# Fitting a minibinder to a bacterial transporter

Look first at one aspartate on the target. It sits on a short helix beside a stretch of hydrophobic strand surface, and it hydrogen-bonds directly to the backbone of our binder. The target is a bacterial transporter, possibly just one domain of it, and the binder is a helical miniprotein of 85 residues.

Here is the target: MKALSLLFLALTLAAPARAWQPGDHELLTMPTAWTMDQGSSYFTDYELFFLNYSYGVTPRTHVGVFTMFPIVSEFINTVSLGVKQNWLDGEKVDGALWGTYTPDGGMFTLGNVFSIGEPSKSLHVGACAVMGLNDSNNHTEWVGMVGYRGDLSEKGSLLFEYYNSSSMLDDGFNGMVNLGYRFRLQTVSVDFGGIRPLADTGDLLFVPYLKATLYFGGNP

And here is the starting design: MKKFAGIFDDAFVYGIRIAKKRGNDEAVEILKKGREEFLEAFNVPIDEDRMDKEPTKEDLRKVIKAYHVHPPFFQALMMWIMLNN

Predicted complex (target, then binder):
């Protein structure tokens, strides 16, 4: 009893609650440095066919499970485990490490992101390594990303992302840009957008993007 | 072959092999059309023989890699293929 009470007190003293809105923990596609509240969770559907569920374990740590829909006999091979650990909680800058692991695939991602500003107006800078632990595919891909969120109203946000990676650099690409709009309700957000490689791709101008996020156990 | 485009072509090939194994001729044609448009946009020649093999666990690992290289592009590309059919 006393140990549990001390744990509850420490958790309430360690991190004041922040009123998150659906989608605040991600930009369009890149992470932010902001973790889910302890005991709360969110669910994201990317393009109808990719699913993520994330759960706050501590005020500064959340874990997640990701899977690709239309999985046949190899369904277990696409299940990935994720973690995000906030390690910098500053006045103007937040920082987090994040990683994923796909057990049967041997794929591992490890990255860091800095989030500068408030959710309503923020700049995000991140990088990660994507590593194959399998002997036949032991190549590391490096990815760099910069993102911006600017709220246009209480319910709407402009989202911008720029990505570049080692494979794009090797091919002489100037990176990739993503532009989106987030519409928020009380427990749901929906992102619409487009994605464009900055390369000569002929008639392929934009690839459309859709994401929906559902918020559970947070402040409605 | 461009390295970036090749990463995603590996994912197309797996999807087509799976659709063929499942006997879903409609999905095969959708994915073939999407693959052709993608490879043409990146000026990459099409290797038709790759699609006629059985899907393997290594093929699935290439799909997982393609996703992790640029998740939003992979996700959006899959949706675009599905919506144009």
């Amino acid at each position: 009893m006393k140990a549990l009470s001390l744990l509850f007190l420490a958790l309430t003293l360690a991190a004041p609650a922040r009123a998150w809105q659906p989608g605040d923990h991600e930009l369009l596609t890149m992470p932010t440095a902001w973790t889910m509240d302890q005991g709360s969770s969110y669910f994201t559907d990317y393009e109808l066919f990719f699913l993520n569920y994330s759960y706050g374990v501590t005020p500064r740590t959340h874990v997640g499970v990701f899977t690709m829909f239309p999985i046949v006999s190899e369904f277990i091979n696409t299940v990935s485990l994720g973690v995000k650990q906030n390690w910098l909680d500053g006045e103007k800058v937040d920082g987090a490490l994040w990683g994923t692991y796909t057990p049967d695939g041997g794929m591992f991602t490890l990255g860091n992101v800095f989030s500068i500003g408030e959710p309503s107006k923020s700049l995000h800078v991140g990088a990660c390594a994507v590593m194959g632990l399998n002997d036949s595919n032991n190549h590391t891909e490096w990815v760099g990303m910069v993102g911006y969120r600017g709220d246009l109203s209480e319910k709407g946000s402009l989202l911008f992302e720029y990505y570049n990676s080692s494979s794009m650099l090797d091919d002489g690409f100037n990176g990739m840009v993503n532009l989106g709009y987030r519409f928020r309700l009380q427990t749901v957000s929906v992102d619409f957008g487009g994605i464009r490689p900055l390369a000569d791709t002929g008639d392929l101008l934009f690839v459309p993007y859709l994401k929906a996020t559902l918020y559970f156990g947070g402040n409605p | 072959m461009k390295k970036f485009a090749g990463i995603f072509d590996d994912a197309f090939v797996y999807g087509i092999r799976i659709a063929k194994k499942r006997g879903n001729d409609e999905a095969v044609e959708i994915l073939k059309k999407g693959r052709e448009e993608f490879l043409e946009a990146f000026n990459v020649p099409i290797d038709e023989d790759r699609m006629d093999k059985e899907p393997t666990k290594e093929d699935l690992r290439k799909v997982i890699k393609a996703y992790h290289v640029h998740p939003p592009f992979f996700q959006a590309l899959m949706m675009w293929i599905m919506l144009n059919n």

All the structures and binding effects I describe are computed predictions, and none is a laboratory measurement. In each trial, a script makes a few substitutions in the parent sequence, meaning the best design so far. Substitutions always belong to the binder, and the partners they touch belong to the target.

## The acidic loops and the strand surface

Trial 1 is I18M/L60K/Q75I. Binder I18 rests on target V72, and L60 only grazes E74, N77 and T78. Q75 lies against target Y46, E47 and F50 and hydrogen-bonds to Y209.

Compared with the starting design, this trio is predicted to enhance affinity, and it becomes the parent sequence. K60 forms a salt bridge with target D104 and leans on I76. I75 keeps E47 and F50, while M18 merely brushes E74. Pairing a lysine with an acidic loop plausibly helps, as may putting a hydrocarbon against a phenylalanine, but we can't divide the credit.

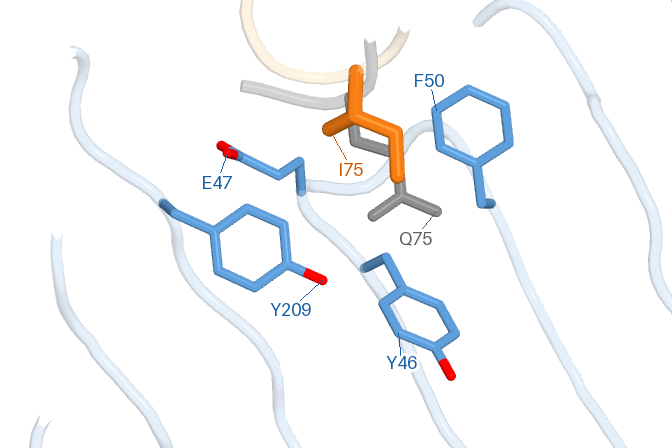
Q75I near target Y46, E47, F50 and Y209, with the old side chain gray, the new one orange and target residues blue. Each close-up shows one of several predicted models, with close polar atoms joined by dashes; the text counts only contacts that most of the models share.

Trial 2 is K60D/H68Y/F73L. K60 holds that salt bridge, H68 hydrogen-bonds to target T102 and T109, and F73 touches M176.

Honestly, this mutant looks like a big step backward in the prediction, and we drop it. It has no reliable placement on the target. An aspartate could repel target D104, and tyrosine may be too large for the histidine's niche.

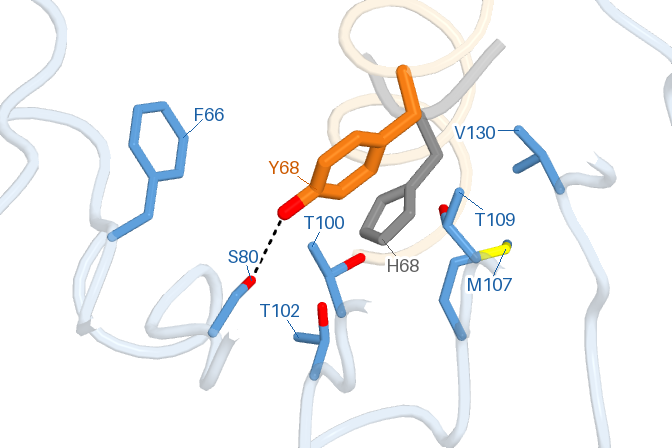
H68Y among target T100, T102, M107, T109 and V130.

Trial 3 is A27K/K65Q/I75V. Binder A27 touches target E74, K65 lies along M107, and I75 meets E47 and F50.

Computed for this set: much weaker binding, so the parent sequence stays. No trustworthy complex emerges to tell us why, though the shorter valine might cover less of target F50.

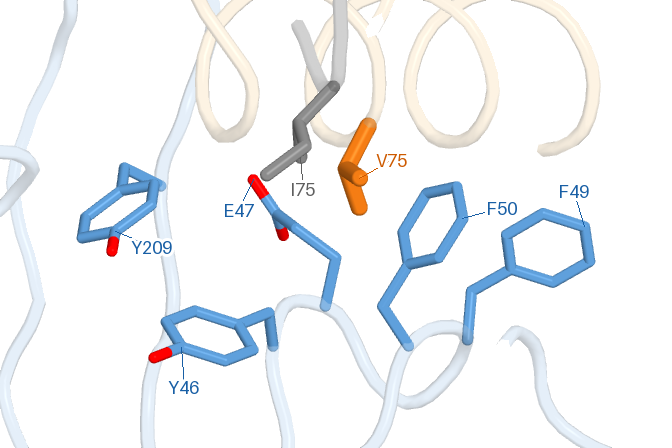
I75V beside target Y46, E47, F49, F50 and Y209.

Trial 4, K60A/R61E, changes two neighbors in a binder loop. K60 contacts target I76 and D104, and R61 rests on G105.

In this binder, the pair reduces predicted binding and is discarded. E61 finds hydrogen bonds to target N134 and S136, but A60 has no lasting partner. The new bonds apparently don't repay the loss of the lysine's contacts.

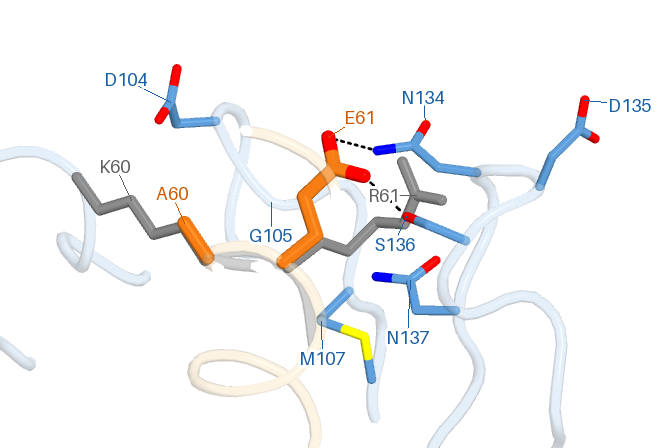
K60A/R61E near target D104, G105, N134 and S136.

## The patch around target F173

Trial 5 is F4Y/N24K/A41D. F4 nestles among target S167, M168, F173 and M176, and its backbone bonds to D171, our opening aspartate. N24 hydrogen-bonds to target E74, and A41 touches T201.

The short version: likely worse binding, by prediction, and we keep none of it. The model can't settle on a bound arrangement. My inference is that a hydroxyl at position 4 or a charge at 41 is costly to bury, though losing N24 could matter too.

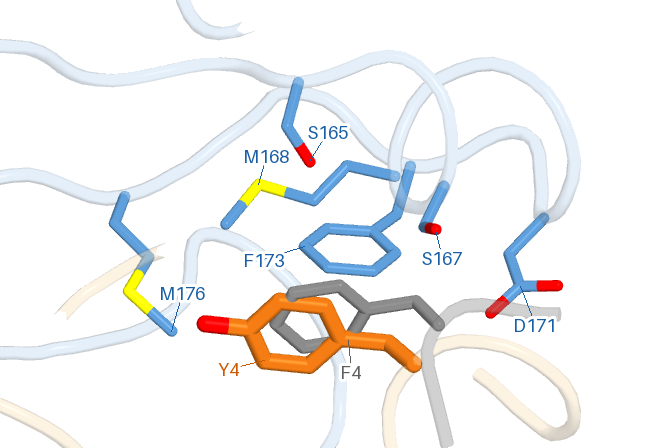
F4Y with target S167, M168, D171, F173 and M176.

Trial 6 is F4D/V63T. F4 occupies that same patch, while binder V63 sits against target I76.

Compared with the parent sequence, the pair is predicted to reduce affinity sharply, and it is set aside. Again there is no dependable structure. Both substitutions put polar groups where hydrophobic ones made contact, and stripping water from an aspartate is probably especially expensive.

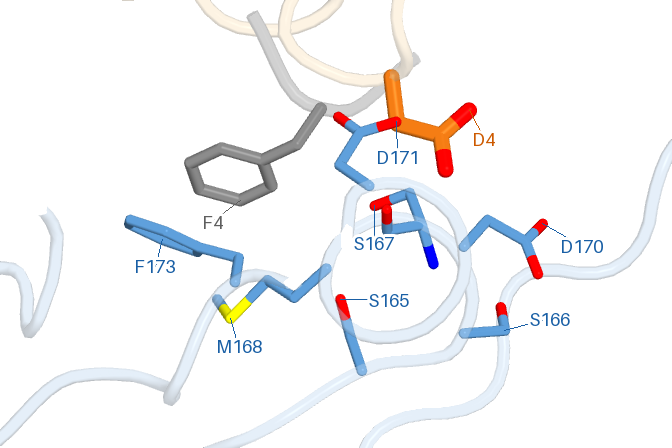
F4D, laid onto the earlier design's pose, near target M168, D170, D171 and F173.

## The polar rim

Trial 7 is F42L/K60E. F42 touches target F173 and T201, and K60 pairs with D104.

Honestly, the modelled mutant looks like a step backward, so we leave it. L42 retains only F173, and E60 hydrogen-bonds to target N77 in place of the salt bridge. Either the smaller hydrophobic side chain or the reversed charge could be responsible.

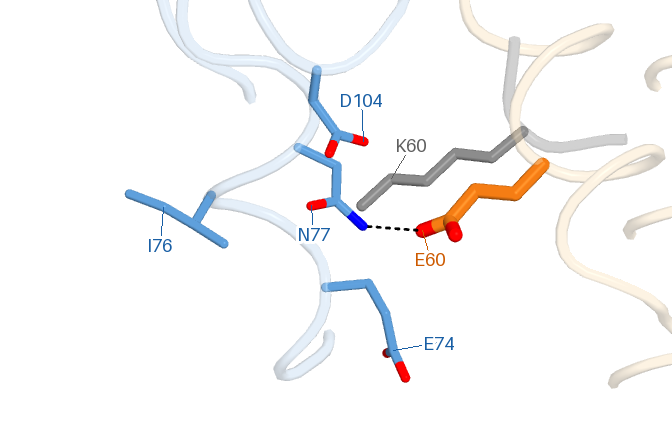
K60E beside target E74, I76, N77 and D104.

Trial 8 is K60R/I81V. K60, remember, touches target I76 as well as D104, while I81 has no regular contact with the target.

Computed for this pair: weaker binding, and the parent sequence stands. R60 keeps the salt bridge but trades I76 for N77, and V81 stays out of contact. So positive charge alone may not suffice at position 60. Lysine's shape may count too, unless V81 is disturbing the binder's own fold.

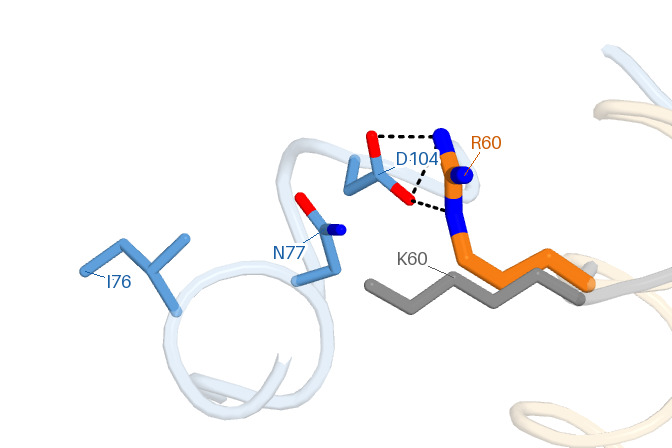
K60R with target I76, N77 and D104.

Trial 9 is N24E/R61F. N24 hydrogen-bonds to target E74, and R61 lies over G105.

In this binder, the substitutions lower modelled binding and aren't kept. F61 still touches G105, but E24 loses its partner, perhaps because the glutamates repel. Binder K60 also slips off target I76.

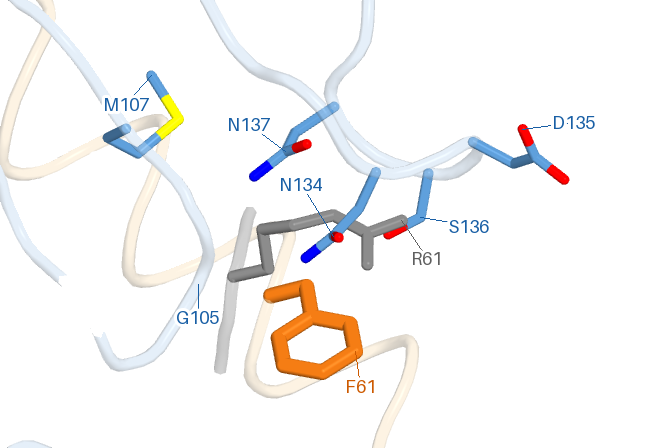
R61F near target G105, M107, N134 and S136.

Trial 10 is K3R/P71K. K3 forms a salt bridge with target D170, touches S167 and bonds through its backbone to D171. P71 has no consistent partner.

The short version: likely better binding, the model says, and both substitutions go forward. R3 keeps the lysine's contacts, adding a salt bridge to target E141 and a hydrogen bond to H139. K71 hydrogen-bonds to the backbone of target T29. Arginine's broad charged head seems well suited to spanning neighboring acids, though either substitution could supply the gain.

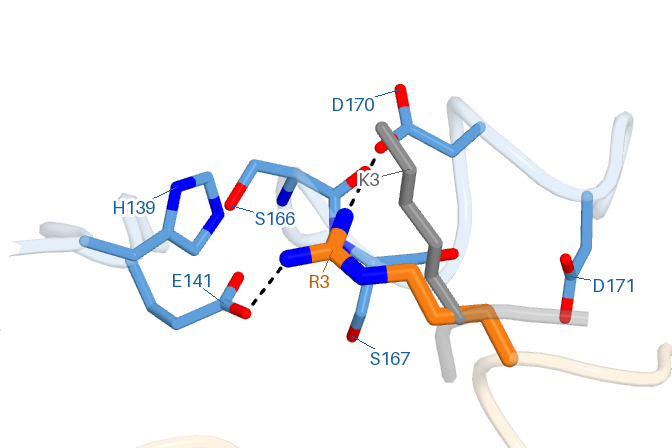
K3R among target H139, E141, S167, D170 and D171.

## The strands around target T102 and M176

Trial 11 is D49S/I64N/F73L. D49 makes no stable target contact. I64 touches target T78, T102, D104 and M107, and F73 rests on M176 and P197.

Against the parent sequence, this set is predicted to reduce affinity, and it is dropped. S49 remains unengaged, and N64 exchanges the isoleucine's packing for a hydrogen bond to the backbone of D104. L73 keeps the same partners, but binder F4 loses target M176. Looser packing at either site is a plausible cause.

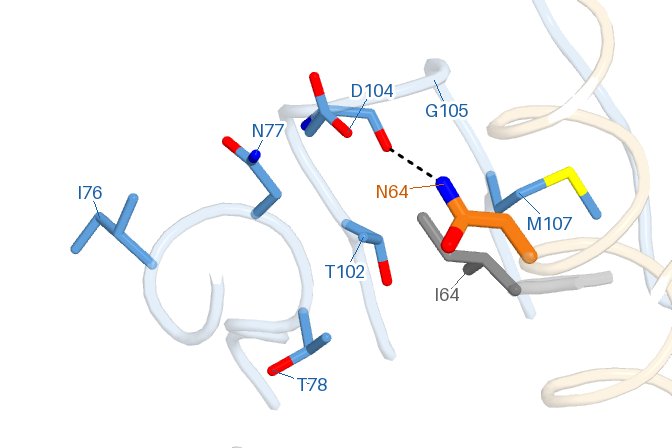
I64N near target T78, T102, D104 and M107.

Trial 12 is H70M/F73I/A76D. H70 hydrogen-bonds to target S167 and touches M168, F73 covers M176 and P197, and A76 tucks against I195 and V207.

Honestly, the prediction looks like a long step backward, and the parent sequence remains. With no credible docking, we can only reason from chemistry. Methionine can't reproduce the histidine's hydrogen bond, isoleucine lacks a flat ring, and aspartate would bring a charge against hydrophobic side chains.

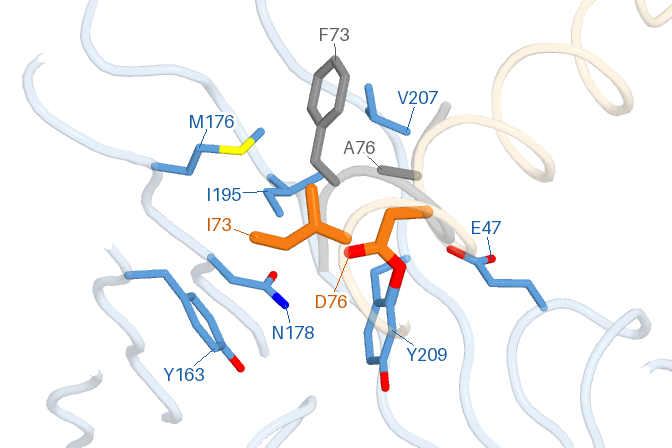
F73I/A76D with target Y163, M176, I195, V207 and Y209.

Trial 13 is R61G/H68Q. In the current parent sequence, R61 touches target G105, and H68 touches V130.

Computed for this pair: tighter binding, so we carry both forward. G61 only skims the target, and Q68 still meets V130. Nearby, binder V69 gains target V143, and H70 gains a hydrogen bond and packing with Y163. The substituted residues' own contacts don't explain the result. Perhaps a more flexible loop and side chain let their neighbors settle.

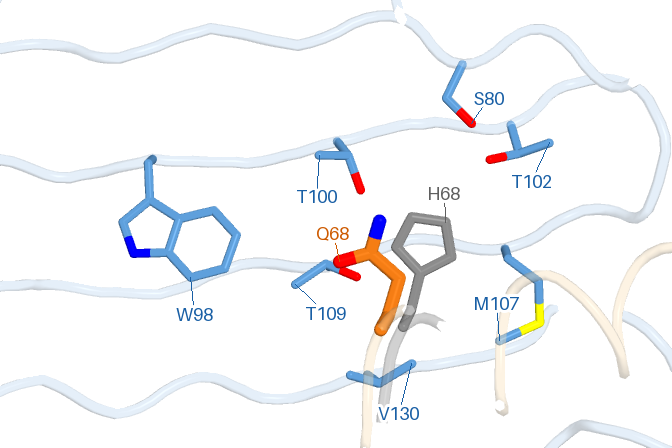
H68Q among target S80, T100, T102, T109 and V130.

Trial 14 is G15L/I64N/M79G. G15 hardly reaches target F75, I64 now contacts target M68, T78, T102 and M107, and M79 lies on E47.

In this binder, the combination boosts predicted binding and becomes the parent sequence. L15 reaches target V72, while G79 makes only glancing contact. N64 stays against T78 and T102 and hydrogen-bonds to S80 and the T78 backbone. Elsewhere, binder Y14 bonds to target D104, and R22 takes over from N24 at target E74 with a salt bridge.

Notice that I64N also appears in trial 11, with different companions, different partners and the opposite outcome. Its value may depend on reaching this polar part of the strands.

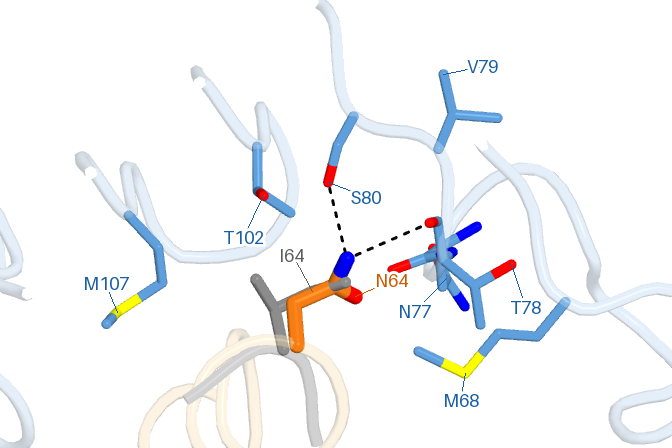
I64N beside target M68, T78, S80, T102 and M107.

Trial 15, N64I/Q68H/I75Q, restores three starting residues. N64 has the bonds we just saw, Q68 now hydrogen-bonds to target T109 while touching V130, and I75 lies against Y46 and F50.

The short version: likely far worse binding, as computed, so we don't adopt it. I64 rests on target T102, D104 and M107, H68 bonds to T102, and Q75 regains Y209. Hydrogen bonds to T78, S80 and T109 have been exchanged for others, which suggests that their placement matters. We can't tell which reversal costs most.

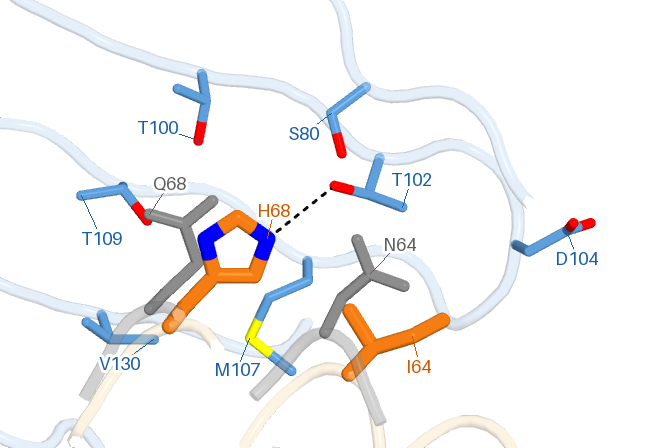
N64I/Q68H with target S80, T102, D104, M107, T109 and V130.

Trial 16 is A41S/F73I. A41 touches target L204, and F73 sits among M176, I195, P197 and L204.

Compared with the parent sequence, the pair is predicted to reduce affinity greatly, and it is rejected. S41 just brushes target T201. I73 keeps M176 and I195 and picks up V207, but loses P197 and L204. Both positions let go of L204, so the branched isoleucine and polar serine probably cover this hydrophobic corner less well.

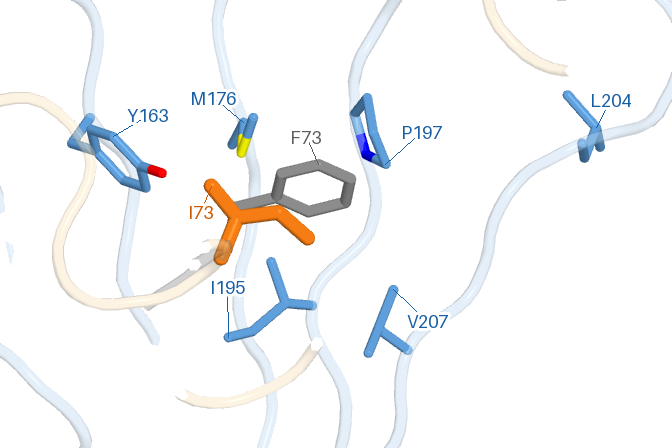
F73I among target M176, I195, P197, L204 and V207.

## The whole interface

The best design comes from trial 14 and carries K3R/G15L/I18M/L60K/R61G/I64N/H68Q/P71K/Q75I/M79G. Its interface is modelled with confidence, and it is predicted to bind far better than the start.

Here is its sequence: MKRFAGIFDDAFVYLIRMAKKRGNDEAVEILKKGREEFLEAFNVPIDEDRMDKEPTKEDKGKVNKAYQVHKPFFIALMGWIMLNN

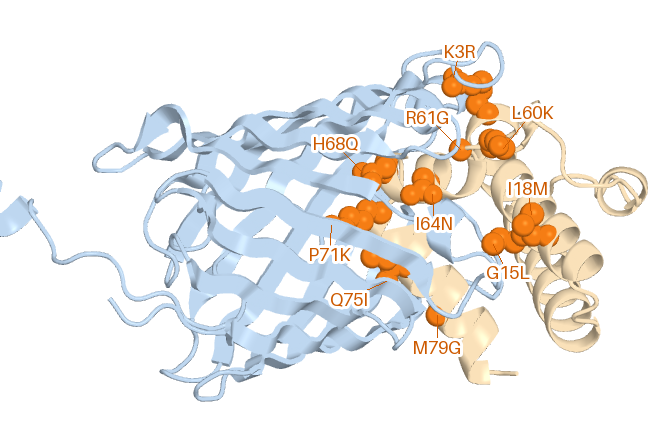
The final complex, with the target pale blue, the binder pale orange and side chains that differ from the start as orange spheres.

So what does this target want? Every trial changes several residues, so these preferences are inferences. The predictions favor a hydrophobic base, with binder F4, F42 and F73 covering the target surface around M168, F173, M176 and P197. A41 and A76 stay small and nonpolar beside them, and I75 lies against target Y46 and F50.

Where the target's strands offer serine and threonine, the predictions favor the amides N64 and Q68, with H70 bonding to target Y163 and S167. At the rim, they favor R3 between target E141 and D170, K71 at T29, and L15 on V72, while the binder's first residues hold D171 through their backbone. They also favor K60 followed by glycine near target D104, although the final model shows that lysine packing there without its earlier salt bridge.

The predictions disfavor designs that put polar or charged groups on the hydrophobic patches, replace K60 even with arginine, or trade the ring of F73 for leucine or isoleucine.